# A minibinder against an LprI-like domain

The binder covers a largely helical surface of a bacterial lysozyme inhibitor LprI-like N-terminal domain-containing protein, where exposed nonpolar side chains lie beside polar and acidic loops.

Target sequence: MKKYILFTLALASTASFADEINCDTAYSTIEINQCAAMELDAAKAEMQTYLAKSYEHNSYDPQLINAIKVAQNDWQQYLTSHCDSVYTQWRDGTIRGVMAISCKTRLTKLRTYEIWDNFLTYVDSTPAVLPEPKF

Starting binder, 93 residues: MLSEEEKERLREQAEEALEAVREVAEEKGVEVDEEAIEQVREGLEEMIDNGPSPRPGSPLHPKVKSGMRVLAPLPLDDDDPLFVLYRIAKKIN

Folding the sequences together gives this model.
């Protein structure tokens, strides 16, 4: 028996960023979970944008780029294990998933800020390469 | 920054969600921890009045987190009022 799932439909999800549900009025568990997942996806996309720019901006220094990549890999492992511990802390409640997603979103926004602060700013008054991230 | 109108709306939503916790507990014959209810109320009032939690790395005010930890195991329905309380805190933060 052979099953070939040719496509992950992840590409379809990118179109929904511009037409999100009204998260200001989300009250059902399903709606709140969807809004939390959308926020995490947006935070991940922003981090990838800043990370890619940090590689481009520092392209003259391959040793620095490699160090950033090593740190990013370690950070990803930390994100997963730390937010798994938050999920575990809340395991008796239905809200455990949202607490873990919120953990990931906050850490992802903090990581984006660290990438920006260290690799996309200047020591003088020159404008940063990208806007200061908000979190 | 929350307008006074938004603050009042959030207070109403918080009270409705806390009452829903009590109602579900009563329907299921489970005693609700009223101290936990008050912890969540007080924490949300502080966030509404004073802004996000001062605790770095936490999305919830300590009182909200503490009360919600006690309330989380209740056998709540698909429209779990704890999600509404989370949403209120998240919107402020």
């Amino acid at each position: 028996m052979k099953k070939y799932i040719l496509f992950t439909l992840a590409l379809a999800s990118t179109a929904s960023f511009a037409d999100e549900i009204n998260c200001d009025t989300a009250y059902s568990t399903i709606e709140i979970n969807q809004c939390a997942a959308m926020e995490l996806d947006a935070a991940k996309a922003e981090m990838q944008t800043y990370l890619a720019k940090s590689y481009e901006h520092n392209s003259y220094d391959p040793q620095l780029i490699n160090a950033i990549k090593v740190a990013q890999n370690d950070w990803q492992q930390y994100l997963t294990s730390h937010c798994d511990s938050v999920y575990t802390q809340w395991r008796d409640g239905t809200i455990r998933g949202v607490m873990a997603i919120s953990c990931k979103t906050r850490l992802t926004k903090l990581r984006t800020y660290e990438i920006w602060d260290n690799f996309l700013t200047y020591v003088d008054s020159t404008p940063a390469v990208l806007p200061e991230p908000k979190f | 920054m929350l307008s006074e109108e938004e603050k009042e709306r959030l207070r109403e939503q918080a009270e409705e969600a806390l009452e829903a916790v009590r109602e579900v507990a009563e329907e299921k014959g489970v005693e609700v921890d009223e101290e936990a209810i008050e912890q969540v109320r007080e924490g949300l009032e502080e966030m509404i009045d004073n802004g996000p939690s001062p605790r770095p790395g936490s999305p919830l005010h300590p009182k909200v987190k503490s009360g919600m930890r006690v309330l989380a195991p209740l056998p709540l329905d698909d429209d779990d009022p704890l999600f509404v309380l989370y949403r209120i805190a998240k919107k402020i933060n």

At the outset, binder helix 4 lies across the target's Tyr27, Ile32 and Val98, helix 3 meets the target's Trp90, and the intervening loop reaches the target's Thr29 and Thr94. All structures and binding outcomes here are computed, not measured. Each variant is compared with the parent sequence, the best design up to that point.

## 1. L76W and Y86W

With L76W and Y86W, the binder is predicted to hold the target about as firmly. In helix 4, Trp86 keeps the tyrosine's contacts with target Ile32, Val98 and Ser102, and its larger ring also reaches Ala36 and Met99. Binder loop residue Trp76 only grazes target Thr94. The wider coverage brings no evident benefit, and neither substitution is kept.

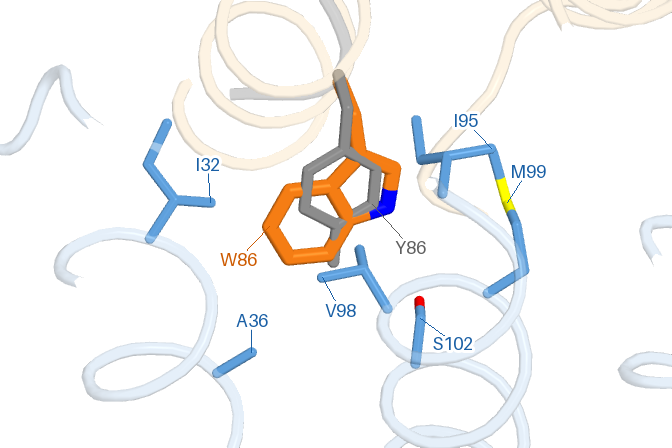
Y86W beside target Ile32, Ala36, Val98, Met99 and Ser102, with the old side chain gray, the new one orange and target residues blue. Here and below, any dashes link polar atoms that lie close in one sampled model; only those that persist from model to model count as bonds in the text.

## 2. R69A and D79N

The R69A/D79N variant's predicted affinity is lower than that of the parent sequence. Arg69 in binder helix 3 rests against target Gln89 and Trp90, whereas alanine reaches only Trp90. Binder loop position 79 skims target Ser28 and Thr29 with either side chain, so shortening the arginine is the likelier cause. The parent sequence stands.

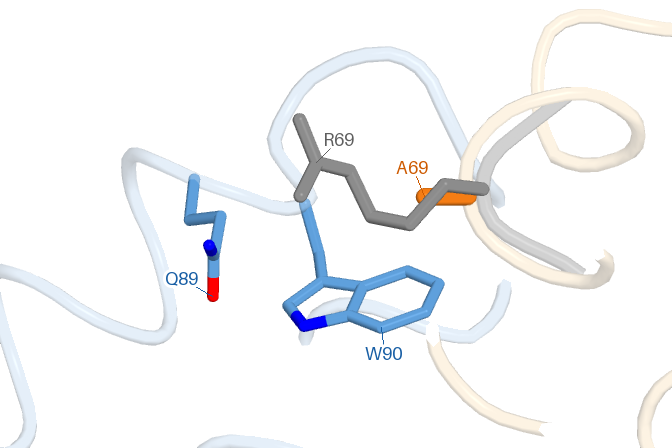
R69A with target Gln89 and Trp90.

## 3. D78T and D80F

In this model, D78T and D80F appear to leave the binder worse at binding the target. Both loop aspartates hydrogen-bond through their backbones to target Thr29, and binder Asp80 also bonds to target Thr94. The variant cannot be placed reliably, so its contacts are unknown, although disturbing this polar loop is a plausible cost. Both substitutions are dropped.

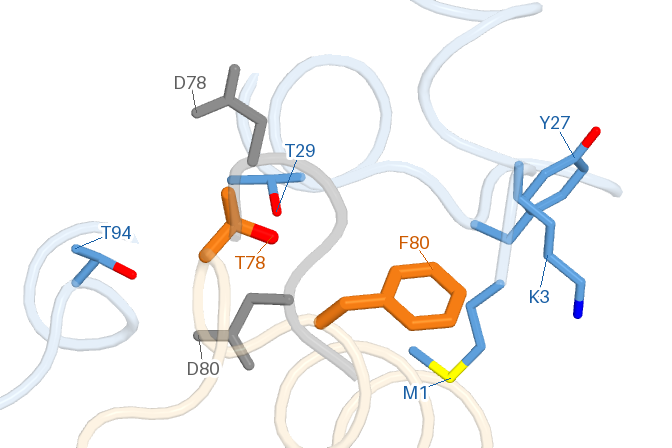
D80F and D78T with target residues including Tyr27, Thr29 and Thr94.

## 4. S66A, F83N, Y86W and K90N

In this binder, S66A, F83N, Y86W and K90N together boost predicted binding. In helix 4, Phe83 spreads over target Thr29, Ile32, Asn33, Thr94, Ile95 and Val98. The smaller Asn83 keeps the Ile32 contact and hydrogen-bonds to Thr29 and the backbone of target Tyr27. Binder Trp86 adds contact with target Ala36 and a hydrogen bond to Ser102, while binder Asn90 replaces a salt bridge to target Glu39 with a hydrogen bond. Position 66 in binder helix 3 makes no lasting contact.

Well-aligned polar groups may repay the lost aromatic surface, but no single substitution can be credited. This variant becomes the parent sequence.

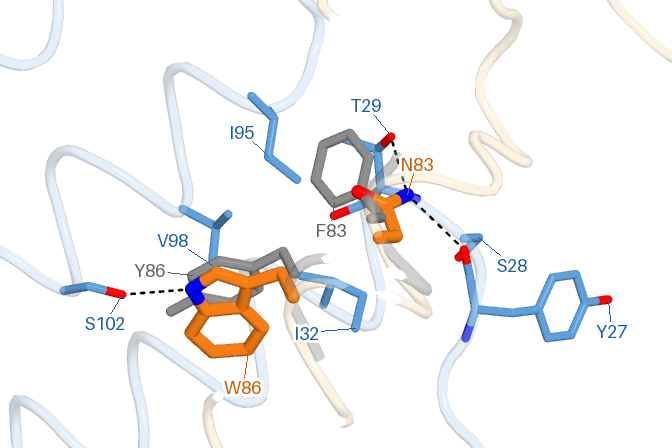
F83N and Y86W with target Tyr27, Thr29, Ile32, Val98 and Ser102.

## 5. D78E and N90E

With D78E and N90E, the modeled binder holds the target less firmly. In the loop, Glu78 loses the aspartate's backbone-to-backbone hydrogen bond with target Thr29, though another backbone bond survives. Binder Glu90 gives up the bond to target Glu39, perhaps because the carboxylates repel each other. Binder Arg87 also loses its bond to the backbone of target Asp24. Neither substitution is kept.

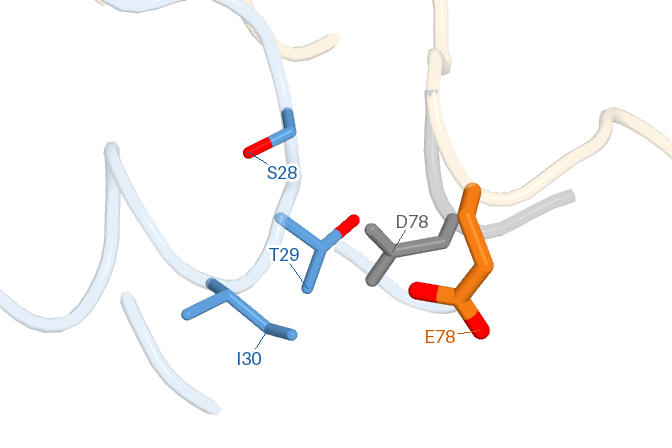
D78E with target Ser28, Thr29 and Ile30.

## 6. R55V and L76W

The R55V/L76W variant's computed affinity is higher than that of the parent sequence. Both positions lie in binder loops. Val55 gives up the arginine's faint contact with target Arg106, and Trp76, like the leucine, only brushes target Thr94. Elsewhere, binder Pro59 and Asp78 settle against target Ser102 and Thr29, respectively, while binder Pro73 eases away from target Asp92. Relief of repulsion between the arginines is possible, but the contacts offer no clear explanation. Both substitutions are carried forward.

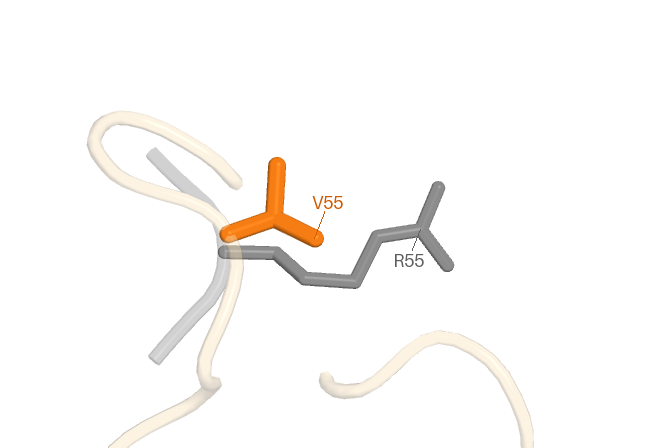
R55V, with no target residue close enough to be drawn.

## 7. P73E and K91P

In this model, P73E and K91P appear to leave the binder far worse at binding the target. Binder Pro73 and Lys91 lose marginal contacts with target Asp92 and Asp24, respectively, and binder Arg69 loses a bond to the backbone of target Gln89. These changes seem small for so large an effect. Proline, lacking a backbone NH, may disrupt helix 4, and glutamate in helix 3 may be unwelcome near Asp92. The variant is discarded.

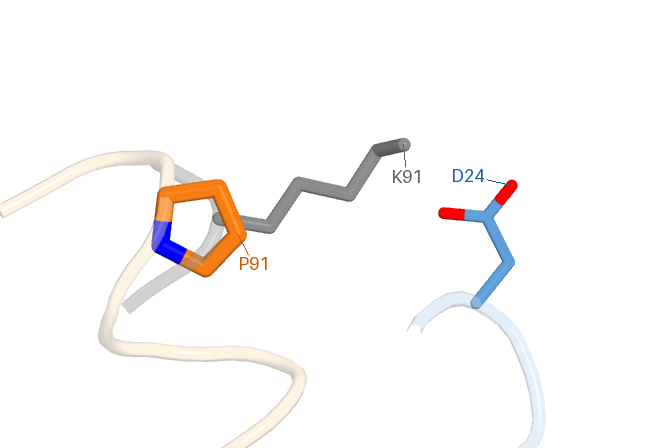
K91P with target Asp24.

## 8. L85F and R87N

In this binder, L85F and R87N reduce predicted binding. Arg87 in helix 4 lies along the target's Asp24 to Ala26 loop and hydrogen-bonds to its backbone. Asparagine retains only the contact with target Ile32. Nearby binder position 85 has no persistent target contact either way, which points to the loss of arginine's reach as the cause. The parent sequence is unchanged.

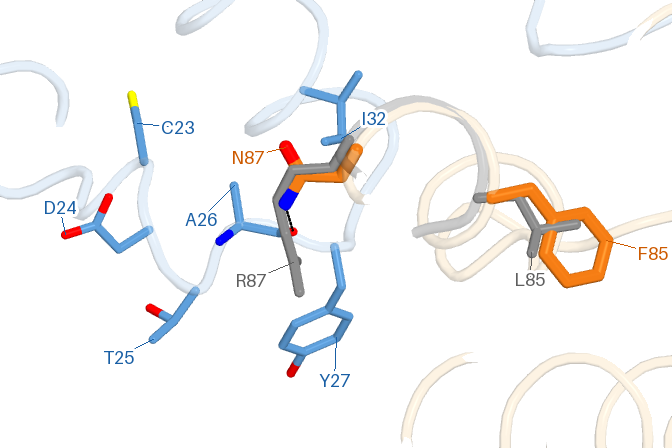
R87N and L85F with target Asp24, Thr25, Ala26 and Ile32.

## 9. M1V, G57L, A72E and N93D

With M1V, G57L, A72E and N93D, the binder is expected to hold the target far less firmly. In helix 3, Glu72 keeps alanine's contact with target Trp90 and bonds to the backbone of Gly93, but brings its negative charge close to target Asp92. That repulsion may outweigh gains in the binder's loops, where Leu57 meets target Arg106 and Leu110, and binder Asp93 forms a salt bridge with Arg106. Losing the flexible glycine could also matter. Binder position 1 stays off the interface, and none of the substitutions is kept.

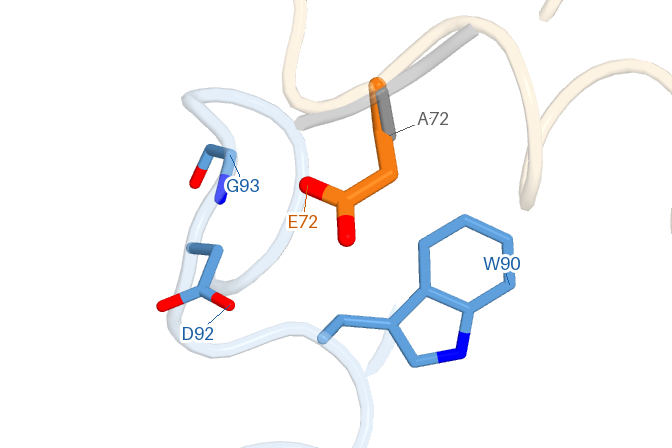
A72E with target Trp90, Asp92 and Gly93, the old binder laid onto the new pose.

## 10. M47Q, N83F, W86Y and N90K

The M47Q/N83F/W86Y/N90K variant's predicted affinity is far lower than that of the parent sequence. Binder helix 4 returns to its starting residues: Phe83 trades hydrogen bonds for broad contact, Tyr86 loses target Ala36 and Ser102, and binder Lys90 regains its salt bridge with target Glu39. Position 47 in binder helix 2 does not engage the target, although it could affect folding. The result supports Asn83, Trp86 and Asn90 as a group, and the parent sequence retains them.

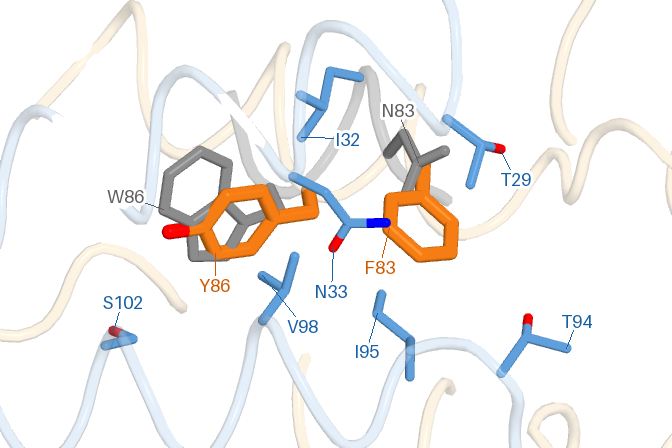
N83F and W86Y with target Thr29, Ile32, Ile95, Val98 and Ser102.

## 11. P75F and R87N

In this model, P75F and R87N appear to leave the binder no better or worse at binding the target. Unlike proline, loop residue Phe75 hydrogen-bonds through its backbone to target Thr94, and neighboring binder Trp76 now lies against target Asp92 and Gly93. Binder Asn87 loses arginine's hold on target Asp24 to Ala26 but bonds to the backbone of Cys23. Gain and loss may cancel, and neither substitution is adopted here.

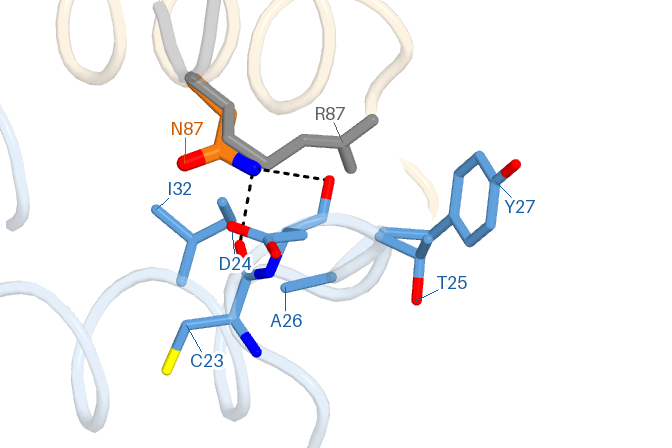
R87N with target Cys23, Asp24, Ala26 and Ile32.

## 12. P59Q and N93Y

In this binder, P59Q and N93Y reduce computed binding. Loop residue Gln59 hydrogen-bonds to target Ser102, against which proline simply rests, and both it and the binder's terminal Tyr93 lean on target Arg106. These added contacts do not explain the decline, though proline's rigidity may be missed. The parent sequence stands.

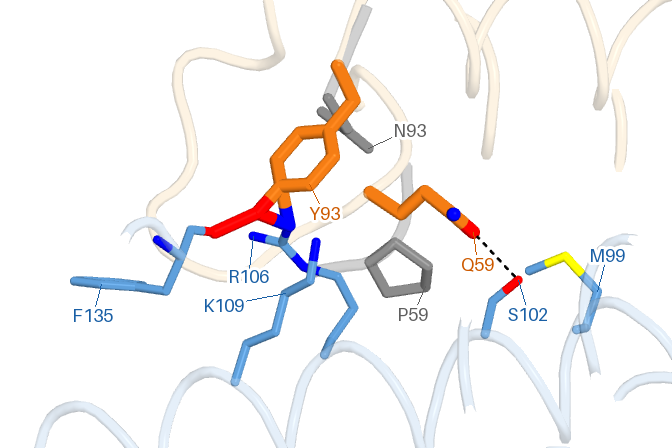
P59Q and N93Y with target Met99, Ser102 and Arg106.

## 13. V21I and R87N

With V21I and R87N, the binder is predicted to hold the target less firmly. Position 21 in binder helix 1 remains outside the interface. Binder Asn87 keeps only target Ile32, and binder Asp78 loses its backbone pairing with target Thr29, although its loop neighbors gain bonds there. Releasing the target's Asp24 to Ala26 loop again seems the likeliest cost. Both substitutions are dropped.

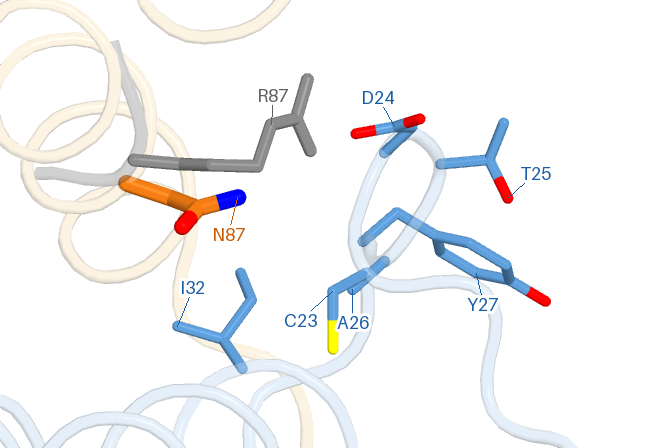
R87N with target Cys23 to Tyr27 and Ile32.

## 14. P75F and L85F

The P75F/L85F variant's modeled affinity is higher than that of the parent sequence. As in variant 11, the backbone of binder Phe75 bonds to target Thr94, and binder Trp76 covers target Asp92 and Gly93, but now the binder keeps Arg87. Replacing proline frees a backbone NH and may let the loop reshape, which could matter more than the aromatic ring. Binder Phe85 makes no stable target contact, though an indirect contribution remains possible. This variant becomes the parent sequence.

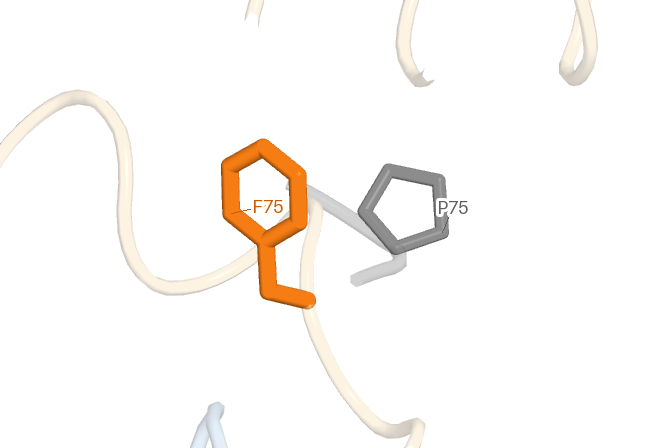
P75F, with no target residue close enough to be drawn.

## 15. S58D and R87N

In this model, S58D and R87N appear to leave the binder worse at binding the target. Binder loop position 58 only skims target Arg106 with either side chain. Binder Asn87 forfeits the bonds to the backbone of target Asp24, Thr25 and Ala26, and binder Trp86 loses its bond to target Ser102, suggesting a looser helix 4. The variant is set aside.

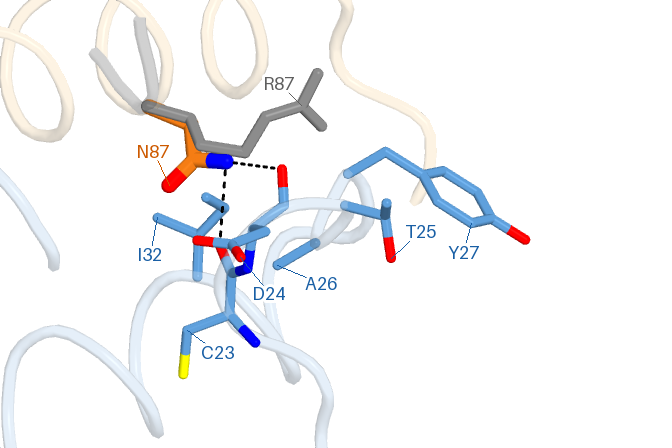
R87N with target Asp24, Thr25, Ala26, Tyr27 and Ile32.

## 16. A14V and S58D

In this binder, A14V and S58D do not appreciably alter predicted binding. Position 14 in helix 1 stays clear of the target. Binder Asp58 now rests against target Arg106 without forming a salt bridge, and binder Lys65 gains contact with target Met99. The apparent tolerance of S58D further implicates R87N in variant 15. Neither substitution is kept.

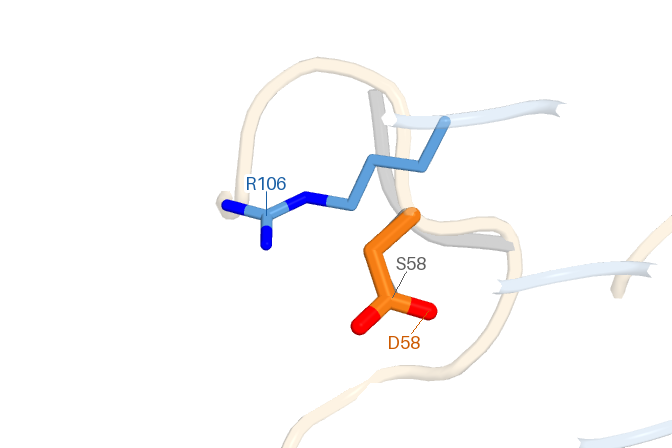
S58D with target Arg106.

## What the predictions favor

The best design is variant 14, which carries R55V, S66A, P75F, L76W, F83N, L85F, Y86W and K90N. It is predicted to bind far better than the starting binder, and its interface is modeled with confidence.

Final sequence: MLSEEEKERLREQAEEALEAVREVAEEKGVEVDEEAIEQVREGLEEMIDNGPSPVPGSPLHPKVKAGMRVLAPLFWDDDDPLNVFWRIANKIN

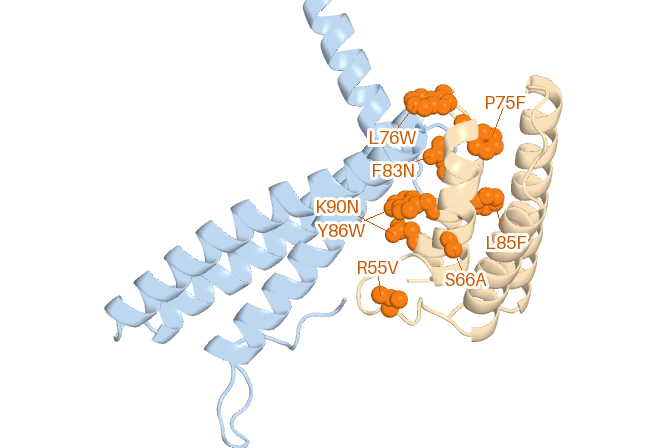
The final complex, target pale blue and binder pale orange, with side chains that differ from the start shown as orange spheres.

On binder helix 4, the predictions favor a combination of small amides at 83 and 90, bonding to target Tyr27, Thr29 and Glu39, with a tryptophan at 86 that covers target Ile32, Ala36 and Val98 and bonds to Ser102. Binder position 87 appears to need a long hydrogen-bond donor such as arginine to reach the backbone of target Asp24 to Ala26.

In the preceding binder loop, they favor an available backbone NH at 75, a broad ring at 76 and aspartates at 78 and 80, facing target Thr29 and Asp92 to Thr94. In binder helix 3, long Met68 and Arg69 and small Ala72 surround target Trp90.

The predictions argue against acidic side chains facing target Glu39 or Asp92, proline within binder helix 4, and shortening binder Arg69 or Arg87, although each is inferred from combined substitutions. Extra surface contact or a salt bridge does not ensure better predicted binding: this target appears to favor well-placed hydrogen bonds, particularly to its exposed backbone.